# Minibinder mutations against a Hyphomonadaceae DUF2493 domain

The starting binder covered a stretch of loops and strand edges on a DUF2493 domain-containing protein from Hyphomonadaceae, where exposed hydrophobic side chains lay among charged and polar ones.

Target sequence: MSTVFLSGSRNISRLNDQIRERLQNMMRKELKIVVGDANGADKAMQSYLADQHYLFVTVFCSAGKCRNNIGSWPVEAVDVDPKLKGRAFYTVKDKAMAEAAEYGFILWDGESKGSISNAETLLEAGKKVALYYAPSKGFVHLKAPQDLKPLLSDRPASKPNSKSRRAYPDGQGTLPLGKAS

Starting minibinder, 66 residues: MTKKEYYKLKMLEMNELAKQTKSKKEKKFYLKLQQAYMDAFYEAVPANPKDRKEYEKAAKQVFDGQ

Structure prediction before any mutation:
Amino acid sequence: MSTVFLSGSRNISRLNDQIRERLQNMMRKELKIVVGDANGADKAMQSYLADQHYLFVTVFCSAGKCRNNIGSWPVEAVDVDPKLKGRAFYTVKDKAMAEAAEYGFILWDGESKGSISNAETLLEAGKKVALYYAPSKGFVHLKAPQDLKPLLSDRPASKPNSKSRRAYPDGQGTLPLGKAS
Amino acid sequence: MTKKEYYKLKMLEMNELAKQTKSKKEKKFYLKLQQAYMDAFYEAVPANPKDRKEYEKAAKQVFDGQ
Repeated sequence: MSTVFLSGSRNISRLNDQIRERLQNMMRKELKIVVGDANGADKAMQSYLADQHYLFVTVFCSAGKCRNNIGSWPVEAVDVDPKLKGRAFYTVKDKAMAEAAEYGFILWDGESKGSISNAETLLEAGKKVALYYAPSKGFVHLKAPQDLKPLLSDRPASKPNSKSRRAYPDGQGTLPLGKAS
Repeated sequence: MTKKEYYKLKMLEMNELAKQTKSKKEKKFYLKLQQAYMDAFYEAVPANPKDRKEYEKAAKQVFDGQ
């Protein structure tokens, strides 16, 4: 049995079909999910899990106030030094979640520091991460901290995929010759 | 009914009660019970000794329902 740490960028508010399919697979396997209470990706994933009536979820909150708990799930309220500020305040909760999990599932906009820091924490602990990289609209599977290096170096959004213009490299000049129909 | 099926049913029951109550105290109690049934489903014991004692008390309520 495995626990999955769900995390992601505050600027991601929608799930696409790829992300939903991965969450469905977790639900079919009855995996334990730990998720934060933030807006953005946390809230979007919570909303989907609640819509699917999934019960195997624990929401982690800092200092006893839970910002989002869409599915009315059990709450783990992490004690945090109230003098901590900004990201350091939420890092305590994030580290507790990473410790509780065996895998990470992270939705990254290519910019947020909290999401990539969570990936680093998990990878440094020897735990695998499935990272959705929003600029390329695809997943990268990470096994060790050095696996992040190409992603960070490559200015993630880049290239891509000129999808629309080169979306037909396979169909380049490929109008179906059968103008059938 | 298997033990896992029983614990899932109890998790659902606690979650529904937590959603319906207007009492913050009762909601917290039902959610603690939901967590205890979830832990029993996975056969996991919380690593923190203090939390373990609290879950053991809640789990007794679960098992005494047999």

The binder's first two helices lay across target Leu55 and Phe56, with Glu30 and Lys32 to one side and the loop from Ser72 to Pro74 to the other. All structures and changes in binding described here were computed, not measured in the lab. Each design was made from the working design, the best one up to that point, and compared with it.

## 1. A59F

Binder Ala59, in the third helix, had no consistent contact with the target. With A59F, predicted binding was essentially unchanged. The new ring reached the hydrophobic side chains of target Val4 and Tyr103, but this brought no evident gain, and the mutation was not kept.

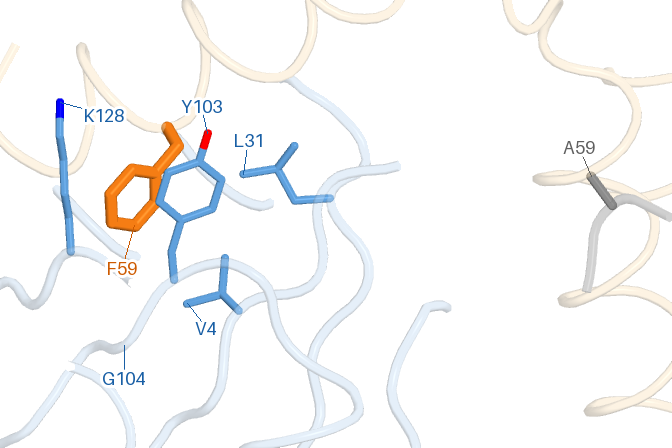
A59F, with the old binder overlaid on the new pose, shows the old side chain in gray, the new in orange and target residues including Val4 and Tyr103 in blue. Dashes in these pictures mark polar contacts in a single prediction; the text follows the consensus of the predictions, so the two can differ.

## 2. F41A

F41A shortened a binder side chain in the second helix that rested against target Phe56. The modelled interaction got much weaker. Alanine had no steady contact with the target, suggesting that the pairing of the two aromatic rings was an important anchor.

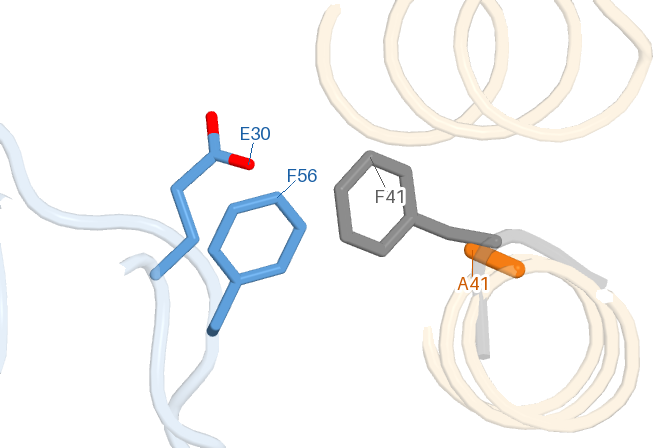
F41A is shown with target Glu30 and Phe56.

## 3. Q35R+D39S

In the second helix, binder Gln35 hydrogen-bonded to target Thr58 and touched Pro74, while binder Asp39 formed a salt bridge with target Lys32. Q35R+D39S came out behind in the prediction. Arg35 still touched Pro74, and it reached the target's Val75 backbone and formed a salt bridge with Glu76. The Thr58 bond was gone, however, and Ser39 had no partner. The new polar contacts apparently did not repay the old ones, though neither mutation could be blamed alone.

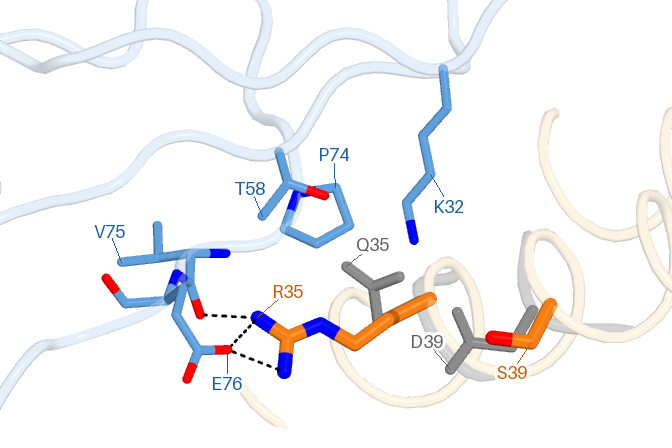
Q35R+D39S is shown with target Lys32, Thr58, Pro74, Val75 and Glu76.

## 4. K19P+Y42W

Binder Lys19, in the first helix, lay against target Ser72. Binder Tyr42, in the second, touched target Met1, Lys32 and Phe56 and hydrogen-bonded to the backbone of Glu30 and Lys32. Predicted binding was weaker with K19P+Y42W.

Pro19 only grazed Ser72, and Trp42 kept Met1 and Lys32 but lost Phe56 and both hydrogen bonds. Binder Gln34 gained a bond to the Ser72 backbone, while binder Leu31, Met38 and Asp39 each lost a contact. Proline may have disturbed its helix, or the larger ring may have fitted poorly.

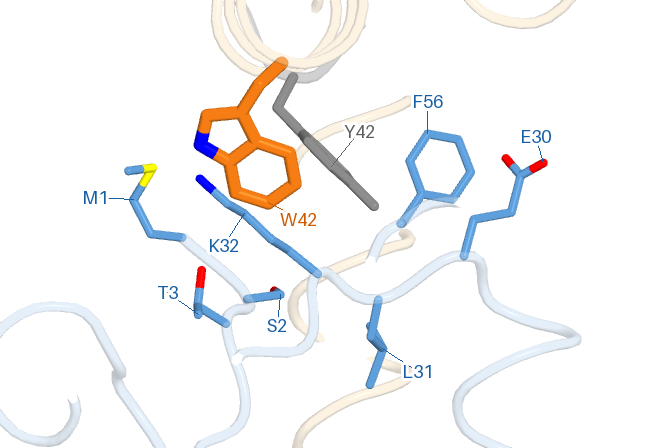
Y42W is shown with target Met1, Glu30, Lys32 and Phe56.

## 5. N15I+Y42M

N15I+Y42M replaced the same tyrosine along with binder Asn15, a first-helix residue that touched target Leu55 and hydrogen-bonded to the Ser72 backbone. This design was expected to be a much weaker binder. Its position on the target was too uncertain to assign contacts. Neither new side chain could donate a hydrogen bond, and methionine lacked the ring, so either mutation might have contributed.

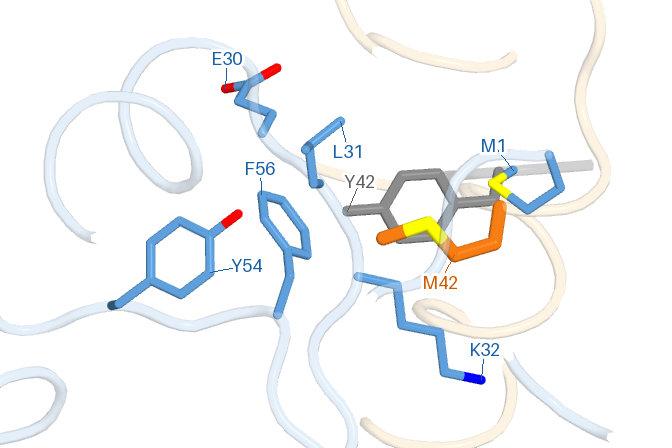
Y42M is shown with target Met1, Glu30, Lys32 and Phe56.

## 6. K4W+M38F

Binder Lys4, in the first helix, had no regular target partner, whereas binder Met38, in the second, sat among target Lys32, Phe56 and Pro74. K4W+M38F fell far behind in the prediction, and no reliable bound arrangement emerged. A rigid ring may not have fitted where flexible methionine did, although an effect of the tryptophan could not be excluded.

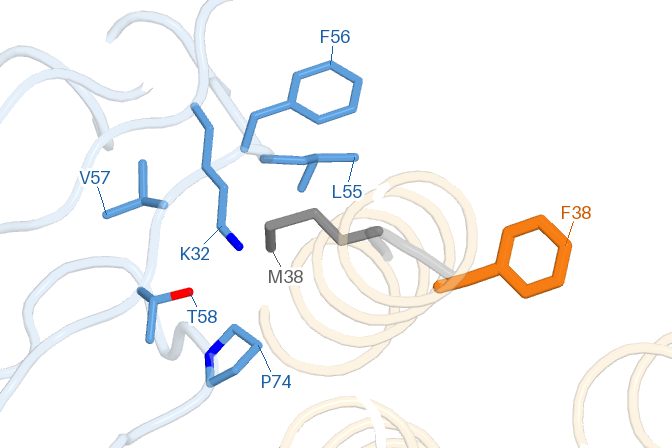
M38F, with the variant overlaid on the earlier design's pose, is shown with target Lys32, Phe56 and Pro74.

## 7. K8R+M11F

On the first helix, binder Lys8 formed a salt bridge with target Glu30 and leaned on Phe56, and binder Met11 covered Leu55 and Phe56. K8R+M11F made the modelled interaction far weaker. The binder could not be placed with confidence. Since the pair preserved both the positive charge and the hydrophobic character, added bulk or altered shape around Phe56 was a plausible cause.

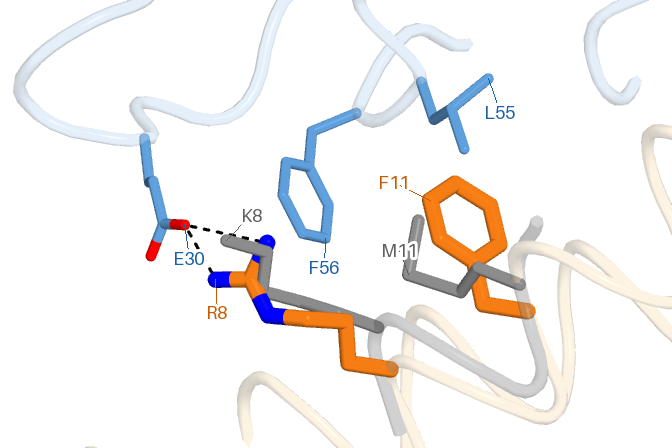
K8R+M11F is shown with target Glu30, Leu55 and Phe56.

## 8. Y42Q

Y42Q changed only binder Tyr42, with its two bonds to the target backbone and its contacts with Met1, Lys32 and Phe56. Predicted binding weakened. Gln42 hydrogen-bonded to target Thr3 but kept only Lys32 of the old partners. Binder Met38 picked up target Val57, while binder Asn15 and Lys19 let go of Ser72. A flexible polar side chain seemed a poor substitute for a ring beside Phe56.

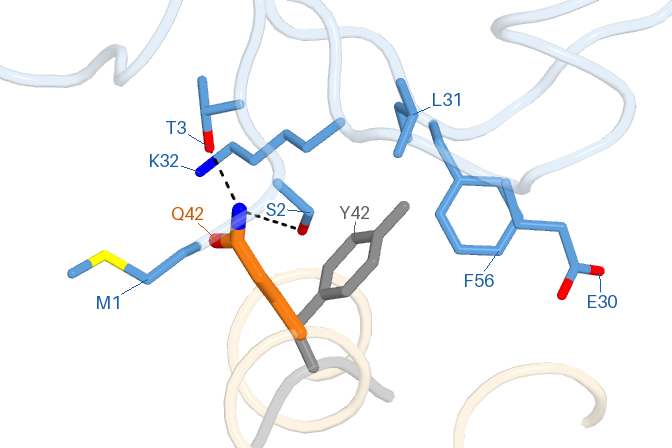
Y42Q is shown with target Met1, Thr3, Lys32 and Phe56.

## 9. K8E

K8E reversed the charge of binder Lys8, the partner of target Glu30 and Phe56. The result was expected to be a weaker binder. Glu8 still touched Phe56 but placed a negative charge close to Glu30, so attraction had probably turned into repulsion.

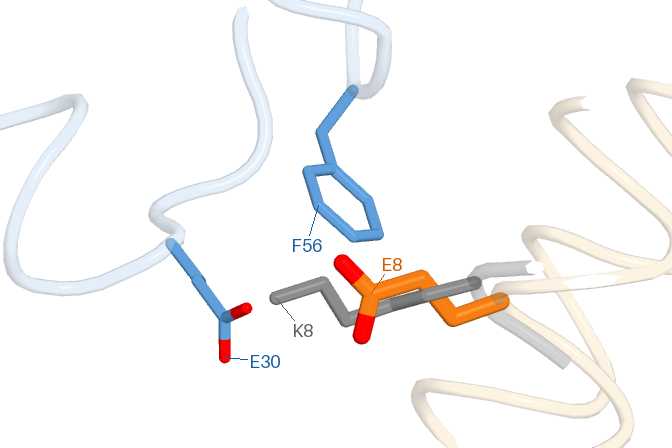
K8E is shown with target Glu30 and Phe56.

## 10. K4M+F41L

K4M+F41L changed binder Lys4, which had no stable target contact, and binder Phe41, which met target Phe56. Predicted binding was much weaker. Met4 found no partner, and Leu41 still touched Phe56. Given the F41A result, the lost ring was the likelier cause: a smaller aliphatic side chain could reach Phe56, but perhaps without covering it as well.

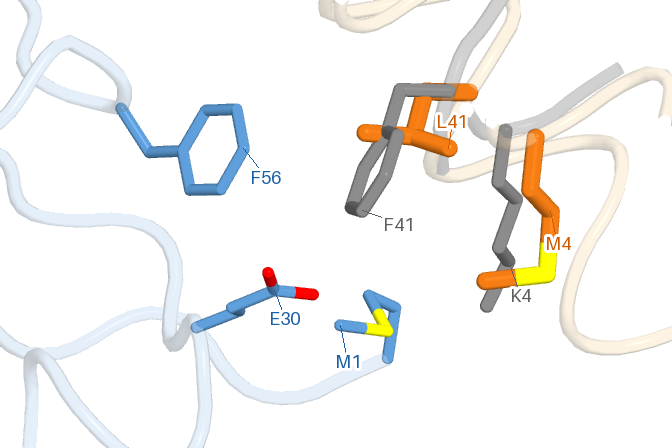
K4M+F41L is shown with target Met1, Glu30 and Phe56.

## 11. Y42F+V62W

Y42F+V62W removed the hydroxyl through which binder Tyr42 could bond to the target backbone and enlarged binder Val62, a third-helix residue with no consistent target contact. The modelled interaction got stronger, and this became the working design.

Phe42 gave up the hydrogen bonds but kept target Met1, Lys32 and Phe56. Trp62 settled between a target helix and the neighbouring strands, touching Val4, Asn25, Met26, Lys29, Leu31, Tyr103, Phe105 and Ala130 and hydrogen-bonding with Arg22. Binder Phe63 also engaged target Arg22, Lys128 and Val129, while binder Asp39 lost its salt bridge. Burying a large ring in this mostly hydrophobic second site probably drove the gain, although neither mutation was tried alone.

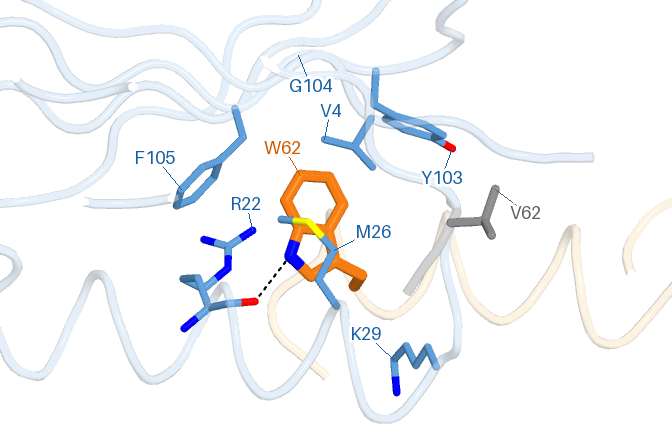
V62W, with the old binder overlaid on the new pose, is shown with target Val4, Arg22, Met26, Tyr103 and Phe105.

## 12. G65S

Binder Gly65, at the end of the third helix, only brushed target Asn25. G65S came out ahead in the prediction and was carried forward.

Ser65 had no steady target contact, so the effect looked indirect. Binder Ala59 now touched target Ser2, Gln61 hydrogen-bonded to target Lys29, and Gln66 lay against target Arg22. Binder Ala58 and Trp62 lost their packing against Lys29, and Trp62 gave up one bond to Arg22 while keeping the one to its backbone. Replacing flexible glycine may have steadied the helix end and adjusted how it sat.

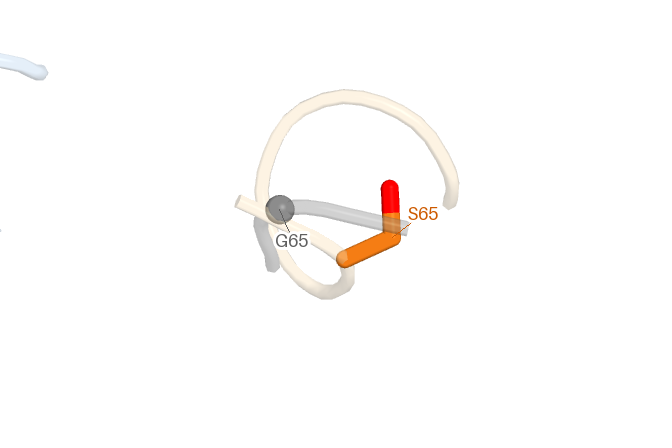
G65S is shown with no target residue close enough to be drawn.

## 13. A59F

A59F was tried again, now that binder Ala59 lay against target Ser2, Leu31 and Tyr103. This time predicted binding was far weaker. Phe59 kept those contacts and added target Val4, but binder Trp62 lost Tyr103 and Phe105, and binder Gln61 lost its bond to Lys29. A ring that had been harmless beside Val62 apparently competed with Trp62 for space.

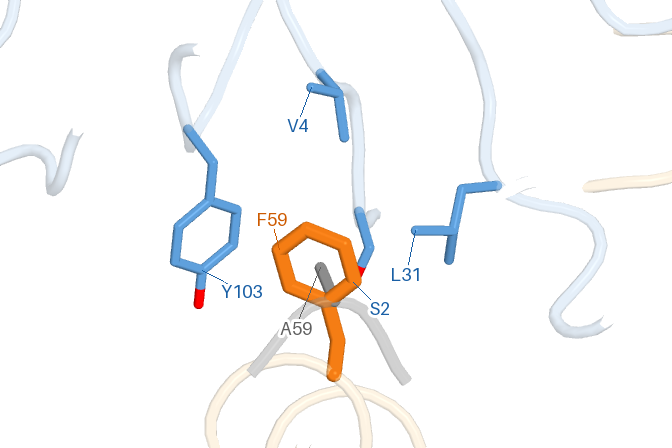
A59F is shown with target Ser2, Val4, Leu31 and Tyr103.

## 14. A59F+F63A

A59F+F63A combined that enlargement of Ala59 with a shortening of binder Phe63, which touched target Tyr103, Lys128, Val129, Ala130 and His141. The pair came out behind in the prediction, though by less than A59F alone.

Phe59 added target Val4 and Glu102, while Ala63 kept only Tyr103. Binder Trp62 lost Phe105 and its bond to the Arg22 backbone, and binder Gln66 traded packing against Arg22 for a hydrogen bond. Removing one ring may have eased the crowding without restoring the tryptophan's fit.

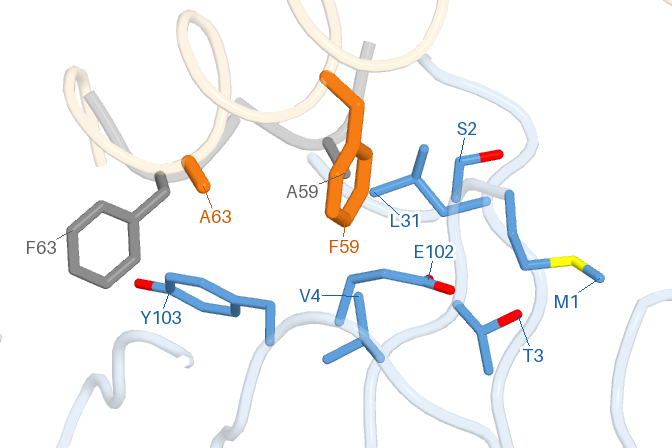
A59F+F63A is shown with target Ser2, Val4, Leu31, Glu102 and Tyr103.

## 15. Q34Y+A58G

Binder Gln34, in the second helix, touched target Pro74, and binder Ala58, in the third, just skimmed target Ser2, Lys29 and Leu31. Q34Y+A58G left the modelled interaction about where it was and was not adopted.

Tyr34 lay against target Leu55, Trp73 and Pro74 and bonded to the Leu55 backbone. Gly58 stayed marginal, and binder Trp62 exchanged Tyr103 for Lys29. Either both mutations mattered little, or the tyrosine's gains offset a cost of putting glycine in a helix.

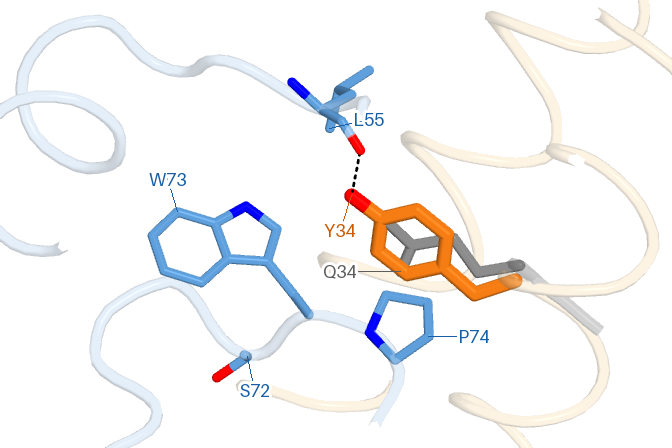
Q34Y is shown with target Leu55, Ser72, Trp73 and Pro74.

## 16. F63A

F63A alone removed the binder ring that spanned target Tyr103, Lys128 to Ala130, and His141. The design was expected to be a weaker binder. Ala63 had no lasting target contact, binder Ala59 lost Ser2 and Tyr103, and binder Gln61 lost its bond to Lys29. Phe63 therefore seemed to help hold the third helix against the target.

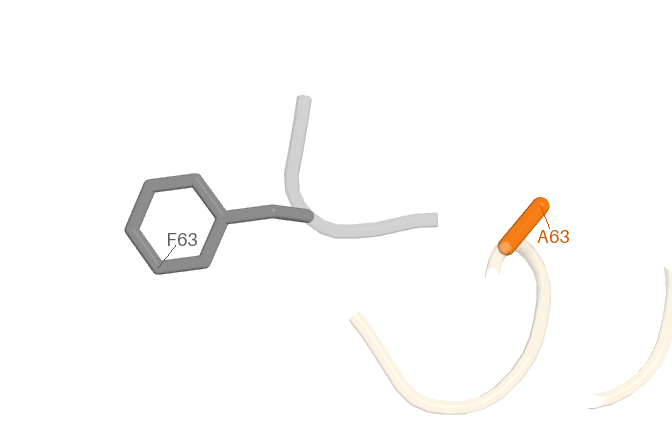
F63A is shown with the old binder overlaid on the new pose and no target residue near enough to be drawn.

## 17. A58Y+A59M

A58Y+A59M enlarged two binder alanines, Ala58 at the fringe of the interface and Ala59 against target Ser2, Leu31 and Tyr103. The modelled interaction weakened greatly. Neither new side chain held a target contact. Binder Trp62 lost Phe105 and its bond to the Arg22 backbone, and binder Gln61 lost its bond to Lys29. The added bulk, at one or both positions, probably kept the helix from lying close.

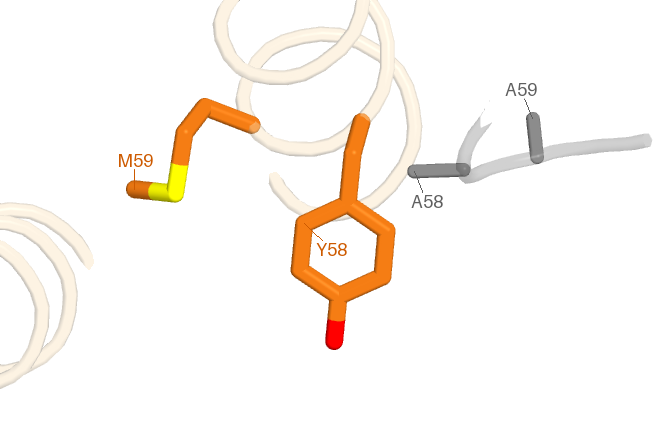
A58Y+A59M is shown with the old binder overlaid on the new pose and no target residue within drawing range.

## 18. K19H+L31Y

Binder Lys19 rested on target Ser72, and binder Leu31, in the second helix, on target Trp73. With K19H+L31Y, predicted binding dropped sharply.

His19 had no steady partner, and Tyr31 met Ser72 instead of Trp73. Binder Asn15 lost its bonds to the backbone of target Gly71 and Ser72, and binder Gln34 lost Pro74. New contacts with target Glu30 and Lys29 appeared elsewhere, but the pair seemed to have loosened the hold on this loop.

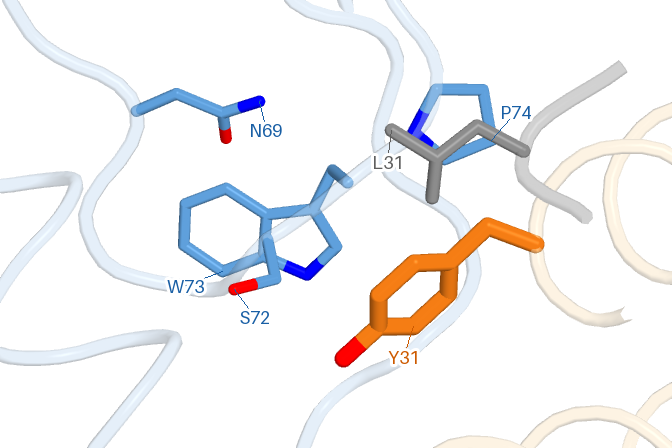
L31Y is shown with target Asn69, Ser72, Trp73 and Pro74.

## What the predictions favored

The best design overall was design 12, carrying Y42F+V62W+G65S. It had a confidently modelled interface and was expected to be a stronger binder than the starting sequence.

Final sequence: MTKKEYYKLKMLEMNELAKQTKSKKEKKFYLKLQQAYMDAFFEAVPANPKDRKEYEKAAKQWFDSQ

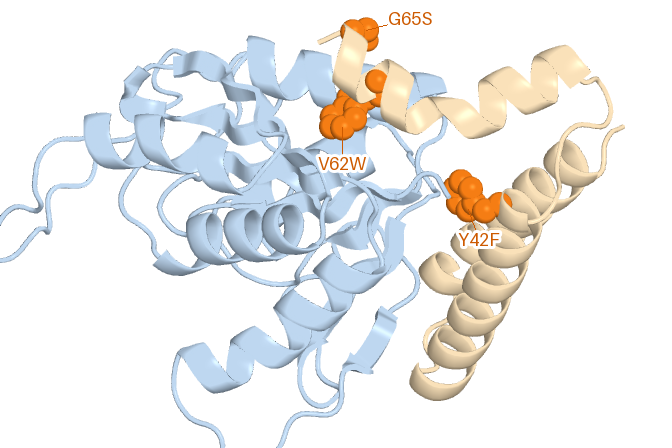
The final complex is shown with the target in pale blue, the binder in pale orange and the side chains that differ from the start as orange spheres.

The predictions favored covering two hydrophobic sites. At the first, around target Leu55 and Phe56, they favored phenylalanine at binder position 41, a ring of phenylalanine or tyrosine size at 42, and a positive side chain at 8 facing target Glu30. Flexible Met11 and Met38 completed the packing, while binder Asn15, Leu31 and Gln35 held the target's Gly71 to Pro74 loop and nearby Thr58. These five were changed only in pairs, all predicted to bind more weakly, so their individual needs remained uncertain.

At the second site, around target Val4, Met26, Tyr103 and Phe105, the predictions favored tryptophan at binder position 62, supported by phenylalanine at 63, a small alanine at 59 and serine rather than glycine at 65. They argued against shrinking the rings at 41, 42 or 63, placing a negative charge beside target Glu30, and adding bulk at 59 once Trp62 was present, even when that bulk made contacts of its own.